# Reading a minibinder's interface, swap by swap

Our target is ATP phosphoribosyltransferase, the enzyme that begins histidine biosynthesis, and our starting design is a 70-residue minibinder with three helices. Every structure and outcome here comes from a computer prediction, with nothing measured at the bench.

Target sequence: MTHSSHGLLDPLDPIRLALPSKGELADGAVDLLKSAGFKVKRTSPRQYEAQIAGRPRFHVVFMRPTDIVTQVHEGRCHLGVTGGDLHAERAAQADQARIVLPDLGYGGCRLVVAVPESWVDVAHMIDLAELAHDFKTRGRAFRVSTKSPRLVRDHFHHWGIFSFQIVESDGALELHPSLGIADIIVDLTSSGTTLKDNRLKEIAEGTVLESSAVLIGHTPSLRTLLAEGDDGPLAHLLDAIEGAREAETCHHLEVVGGRPMVYGDADAEKVAAYLAARGASQIYRGEVRDEEGRIGWRVTARIAAGQVVACQRALFDLGASRIVALPTHFVFDRERPRAFDRLRAELLGSDAKPAPTATLPTAVPAPEPPAASPTGSA

Starting binder: MIEARYRRNRERMRDVYLELETNAEDEEALEYLHRLKEAQKRYLENPELKEEFRRAVLEVIEEFAERFLS

This is the structural model for those sequences.
Amino acid sequence: MTHSSHGLLDPLDPIRLALPSKGELADGAVDLLKSAGFKVKRTSPRQYEAQIAGRPRFHVVFMRPTDIVTQVHEGRCHLGVTGGDLHAERAAQADQARIVLPDLGYGGCRLVVAVPESWVDVAHMIDLAELAHDFKTRGRAFRVSTKSPRLVRDHFHHWGIFSFQIVESDGALELHPSLGIADIIVDLTSSGTTLKDNRLKEIAEGTVLESSAVLIGHTPSLRTLLAEGDDGPLAHLLDAIEGAREAETCHHLEVVGGRPMVYGDADAEKVAAYLAARGASQIYRGEVRDEEGRIGWRVTARIAAGQVVACQRALFDLGASRIVALPTHFVFDRERPRAFDRLRAELLGSDAKPAPTATLPTAVPAPEPPAASPTGSA
Amino acid sequence: MIEARYRRNRERMRDVYLELETNAEDEEALEYLHRLKEAQKRYLENPELKEEFRRAVLEVIEEFAERFLS
Repeated sequence: MTHSSHGLLDPLDPIRLALPSKGELADGAVDLLKSAGFKVKRTSPRQYEAQIAGRPRFHVVFMRPTDIVTQVHEGRCHLGVTGGDLHAERAAQADQARIVLPDLGYGGCRLVVAVPESWVDVAHMIDLAELAHDFKTRGRAFRVSTKSPRLVRDHFHHWGIFSFQIVESDGALELHPSLGIADIIVDLTSSGTTLKDNRLKEIAEGTVLESSAVLIGHTPSLRTLLAEGDDGPLAHLLDAIEGAREAETCHHLEVVGGRPMVYGDADAEKVAAYLAARGASQIYRGEVRDEEGRIGWRVTARIAAGQVVACQRALFDLGASRIVALPTHFVFDRERPRAFDRLRAELLGSDAKPAPTATLPTAVPAPEPPAASPTGSA
Repeated sequence: MIEARYRRNRERMRDVYLELETNAEDEEALEYLHRLKEAQKRYLENPELKEEFRRAVLEVIEEFAERFLS
């Protein structure tokens, strides 16, 4: 069991990227890649392999989210999109994989302790701990149904609960207390509606983990790729996803002053100050000329998409004559740390590759515009 | 003292709650359910209210049992 015997992916082979095969995690993964300029060519749910258009350095494989965790941890895939909870459950044992991008912006849920509503005296984890102790003193098994036994053990031990039995399951856990299979469950929820519909409730401090879709990577294979292979495609992928994620919630706002015969910076300063107070960033002021050569002002900013309509009347009151808001496709900031650079530093330390030579990576084609935007990701 | 009474009545709490839920269209049962849920909400938001919460739960259980079983 040496490093050389772990079945590392060859650094000259295509980067193997595992994506979820079905469901919300799958749809979100393809949509995110598309927004980042990575069009996955898949024509059928039964197609388990795919190409990314114009990007031969990537080979896509489709599998269930739990299989993605296994295959990345075992070095069969460089990268995979899966649930953060699934990675965390596996990572507690012999961690060969790491989170490369911690939040892909979709698939949000929480892994929560849920108890029967009839347990009126259980509202905090400490109340549950007292109840579990009572089960022990009566010689009764305290049974916990979950798909995440390691995360549950760690959370319960933190709260002083050491006497319980895990009932591992991959079925519908919400029925288990009413069916007598378990006393409580620890399960994923987003809104809590399914828990309430099955007469279950959350308790305080019972959130074991907040989860969303993540990009994970096999640490030894990534290290070899970074040290010995062509890491340009990996850098591009990570930068593109991050730039698209940053752009997702922001608009580029342009505010132009009308046609007063005499301008000072006073209106532009008031507009800039107003936008800063509304949480806008990257605020720049400039000069413009109208059709008649008159000097006007322009303020540009990055603003949350939800703020645009709320601001427009005030901006006109402050002297704006025209306001344009553009959804952005990518946003990059020099001062924002990049996941690729962090990954490289963590895996290679300070031994970064030499500066690129005359064989710099070939320019990547401009990202394709998103396909005609259906409402939602369908 | 509250702790000891609480432990003795813990087993009854599930049965009392389920009975209240079964009779949720009855005005008195709804009033008991409201008291329990309000006490639970306050305790959930303020963990320092544990003793007050346990007292409120015991009161509902004992009052309901006295009315229903007598």

The binder sits against a target loop running from Glu117 to His124 and the acidic helix that follows it. From the binder's first helix, Tyr6, Met13, Arg14, Tyr17 and Leu18 line the loop, while Arg10 forms salt bridges with the target's Asp121 and Asp134.

In the binder's second helix, Gln40 hydrogen-bonds to the backbone of target Val120, and Tyr43 rests against target Ala123, His124 and Asp127. The third helix brings Lys50 and Arg54 to the acidic surface and lays Phe53 against target Asp121. Each mutant is built from, and compared with, the best design so far: the incumbent.

## 1. L36F and Q40M

Together, L36F and Q40M yield a binder predicted to grip the target far less firmly than the incumbent. Methionine cannot reproduce the hydrogen bond from binder Gln40 to the backbone of target Val120. Binder Leu36 has no consistent contact with the target, though a bulkier ring there could disturb how the binder's helices pack. The mutant cannot be placed reliably on the target, so either swap may be responsible. The starting design stays.

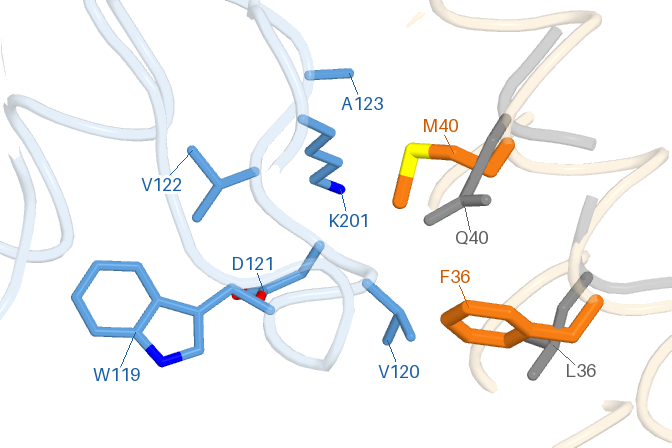
Q40M and L36F overlaid on the incumbent's pose, with old side chains in gray, new ones in orange, and target residues including Val120, Ala123 and Lys201 in blue. Only one of the repeated predictions is pictured each time, with dashes for its possible hydrogen bonds; the description keeps to bonds found in a majority of the models.

## 2. R10Y and E11P

The computed binding verdict on R10Y with E11P: worsened. Binder Tyr10 leans on target Leu131 but gives up arginine's salt bridges to Asp121 and Asp134. Next door, binder Glu11 pairs with target Arg138, which proline only grazes. Lost charge pairing is a plausible cause, and proline may also strain the first helix. Neither swap is kept.

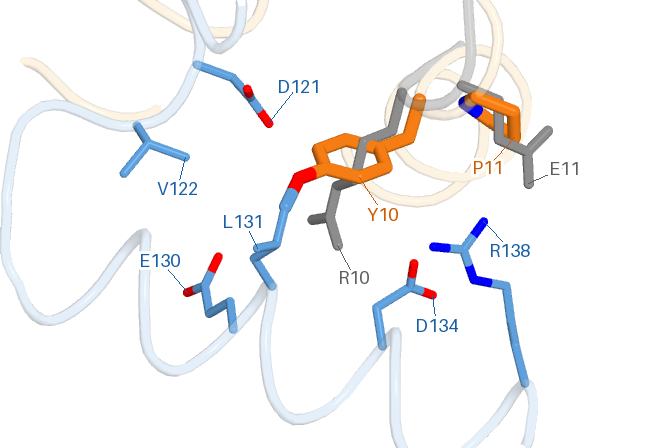
R10Y and E11P beside target Asp121, Leu131, Asp134 and Arg138.

## 3. M1S and A29L

For the M1S and A29L mutant, predicted affinity stays about level. Neither binder position, one at the chain's start and one in the second helix, engages the target steadily before or after. Binder Glu3 no longer sits near the like-charged target Glu130, but this brings no evident benefit. The incumbent remains.

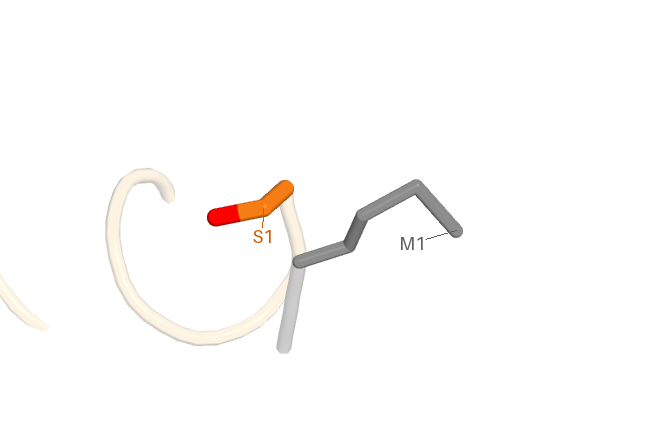
M1S, with no target residue near enough to be drawn.

## 4. E11D and E21Q

E11D with E21Q is likely a wash for predicted binding. Binder Asp11, although shorter than glutamate, keeps the salt bridge to target Arg138. Binder Gln21 removes a negative charge near target Glu117, but only brushes that residue and Arg199. Relieving an apparent repulsion need not pay off, and these swaps are left behind.

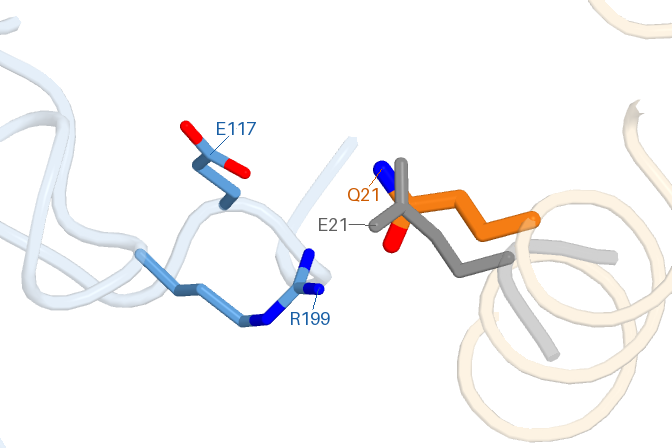
E21Q near target Glu117 and Arg199.

## 5. R14K and L36R

The binder with R14K and L36R is predicted to underperform the incumbent by a wide margin. Binder Arg14 normally lies against target Ser118, and lysine keeps its charge while losing its broad, flat tip. L36R puts a charge at a hydrophobic position that may support the binder's fold. With no dependable bound arrangement to inspect, we cannot separate these possibilities. Both swaps are dropped.

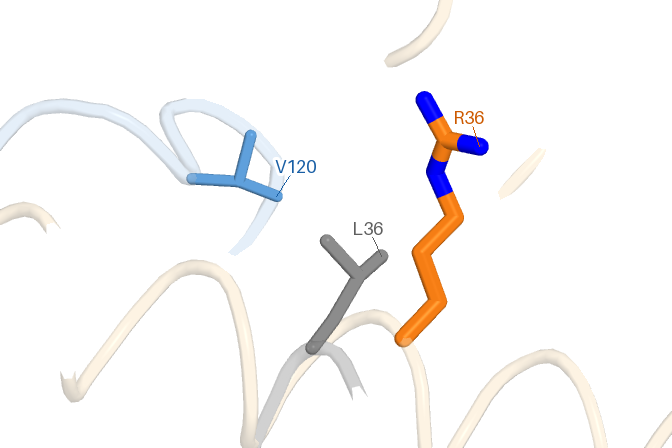
L36R overlaid on the incumbent's pose, with target Val120.

## 6. E11L and R14N

E11L plus R14N gives a binder expected to hold the target much less firmly. Leucine at binder position 11 cannot pair with target Arg138, and asparagine at 14 may be too short to cover target Ser118 as arginine does. Again, no convincing pose emerges. Suspicion grows around Arg14, although it has not been changed alone, and the incumbent stands.

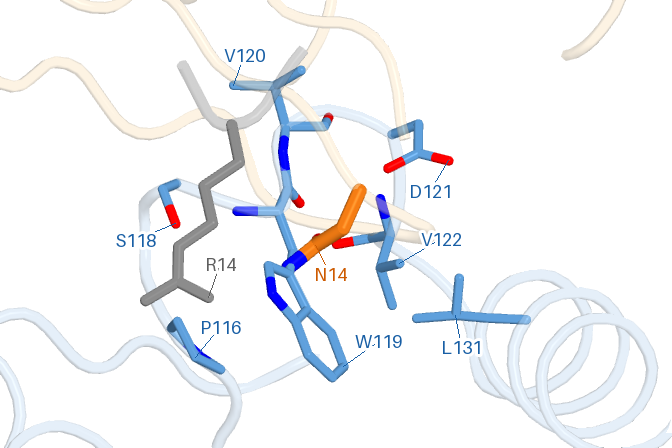
R14N overlaid on the incumbent's pose, near target Ser118, Trp119 and Asp121.

## 7. Y6I and L44R

For Y6I with L44R, the modelled binding verdict is improved. Binder Ile6 still rests on target Asp121, though tyrosine's hydrogen bond is gone. In the second helix, Leu44 touches only target Ala204. Its replacement, Arg44, keeps that contact, extends along target Ile203 and hydrogen-bonds to the backbone of Glu202, while also making a backbone hydrogen bond with target His124.

Arginine seems well suited here, with a long stem for packing and a polar tip for exposed backbone. That makes L44R the tempting explanation, but Y6I may contribute too. Both swaps enter the new incumbent.

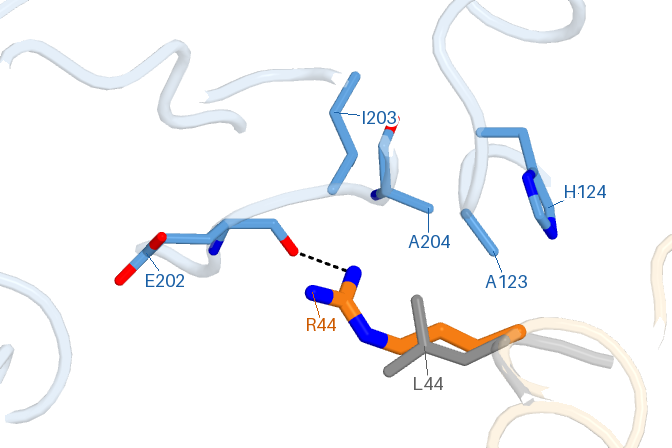
L44R among target His124, Glu202, Ile203 and Ala204.

## 8. R14S and Q40D

With R14S and Q40D, predicted affinity falls steeply. In the incumbent, binder Arg14 lies across target Ser118 and Trp119, a span serine is unlikely to cover. Aspartate at binder position 40 is shorter than glutamine and lacks its amide for donating a hydrogen bond to the backbone of target Val120. The mutant has no trustworthy pose, so these explanations remain inferences. Neither swap survives.

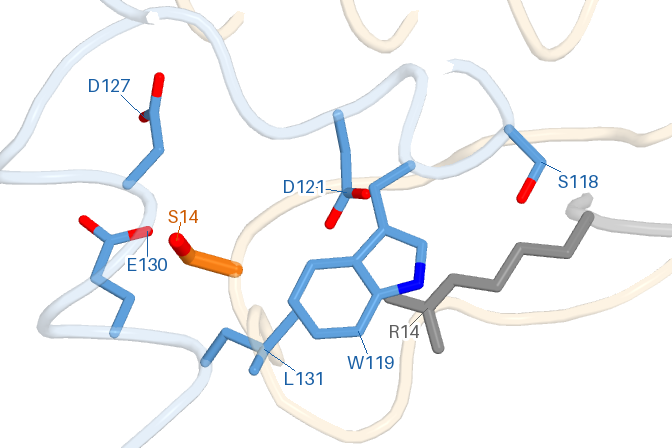
R14S overlaid on the incumbent's pose, with target residues including Ser118 and Trp119.

## 9. R10K and E21D

R10K with E21D is likely a setback, according to the prediction. The incumbent's Arg10 bridges target Asp121 and Asp134 while touching Leu131, whereas lysine retains only the link to Asp121. Binder Asp21 keeps the salt bridge that Glu21 now makes with target Arg199, and it avoids the close approach to Glu117. The visible losses thus center on position 10, suggesting that arginine's shape matters as well as its charge. The incumbent holds.

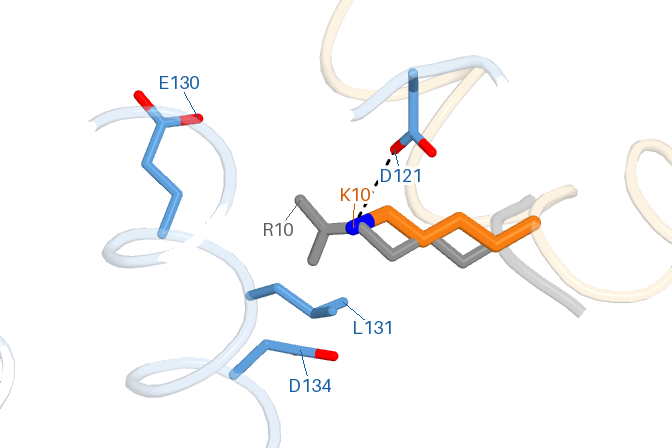
R10K with target Asp121, Glu130, Leu131 and Asp134.

## 10. I6S and Q40W

The binder carrying I6S and Q40W trails the incumbent in computed binding. Binder Ser6 lets go of target Asp121. Trp40 trades glutamine's hydrogen bond for one to the backbone of target Val122 and presses against Val120, Ala123 and Lys201.

Elsewhere, binder Arg14, Arg44 and Phe53 lose their packing against target Ser118, Ile203 and Asp121, respectively. The large ring may wedge the surfaces apart, or the small serine may leave them poorly supported. Both swaps are discarded.

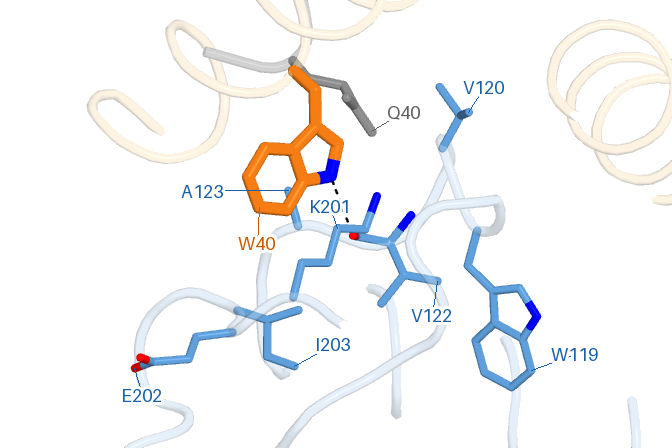
Q40W beside target Val120, Val122, Ala123 and Lys201.

## 11. K50R and E51R

K50R and E51R yield a binder predicted to grip more firmly than the incumbent. In the third helix, Arg50 preserves lysine's salt bridges to target Asp127 and Glu130 and adds packing against Ile126. Binder Arg10 also gains a bridge to Glu130, although Arg44 loses its backbone hydrogen bond with target His124 and Arg54 loses a bridge to Asp127.

Binder position 51 makes no lasting contact in either form, but reversing its charge could help near such an acidic surface. The credit belongs to the pair, and both are carried forward.

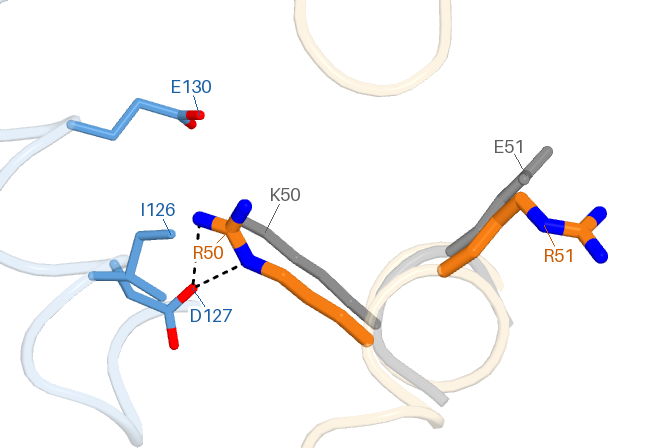
K50R and E51R with target Ile126, Asp127 and Glu130.

## 12. Q40E and R50G

The predicted binding verdict on Q40E with R50G: much worse. Glycine erases binder Arg50's contacts with target Ile126, Asp127 and Glu130, and may loosen the third helix. Binder Glu40 gives up the bond to target Val120's backbone, instead touching Ala123 and pairing with Lys201. The whole binder shifts, and the new salt bridge apparently cannot offset the losses. We keep the incumbent.

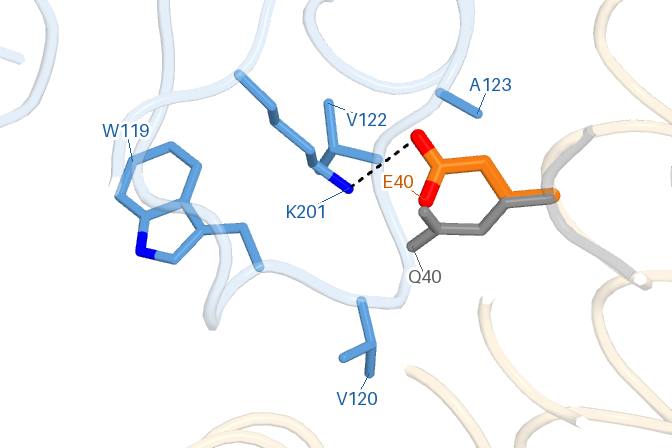
Q40E near target Val120, Ala123 and Lys201.

## 13. R10K and R50I

For the R10K and R50I mutant, modelled affinity drops sharply. Isoleucine cannot replace binder Arg50's salt bridges to target Asp127 and Glu130, and lysine probably cannot match Arg10's reach across Asp121, Glu130 and Asp134. Weakening both holds on the acidic patch could explain why no reliable pose is found. Neither swap is adopted.

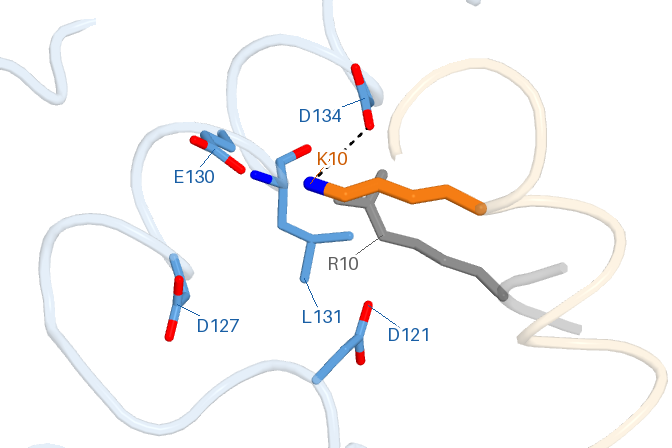
R10K with target Asp121, Asp127, Glu130 and Asp134.

## What this target wants

The best design overall is mutant 11, which carries Y6I, L44R, K50R and E51R and is predicted to bind far better than the start.

Final binder: MIEARIRRNRERMRDVYLELETNAEDEEALEYLHRLKEAQKRYRENPELRREFRRAVLEVIEEFAERFLS

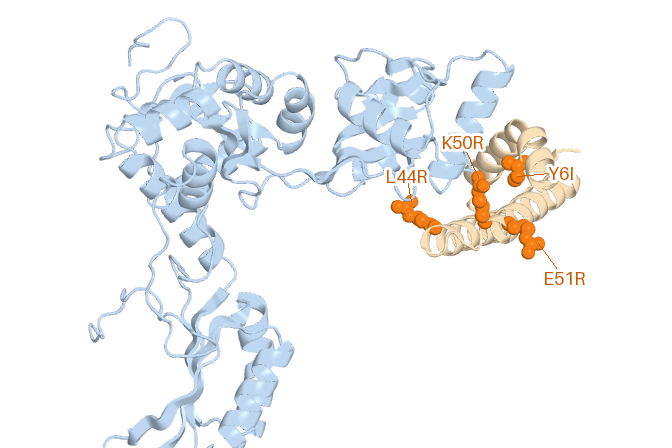
The final complex, with the target in pale blue, the binder in pale orange and the side chains that differ from the start as orange spheres.

The predictions favor arginine at binder positions 10 and 50, where it can pair with the target's acids while packing against Leu131 or Ile126. Along the target's loop, they favor keeping binder Arg14 against Ser118 and Trp119, and the neutral amide of Gln40 at the Val120 backbone. A long, hydrogen-bonding Arg44 does well in company with a hydrophobic Ile6. Binder Met13, Tyr17, Tyr43, Pro47 and Phe53 supply further packing, and Arg54 pairs with target Glu130, though none of these was varied.

Because the swaps came in pairs, each single-position lesson is an inference. Still, the predictions argue against shortening binder Arg10 or Arg14, even to lysine, removing the positive charge at 50, or replacing Gln40 with an acidic or hydrophobic side chain. They also suggest keeping an acid at 11 and leaving Leu36 alone, even though it has no steady contact with the target.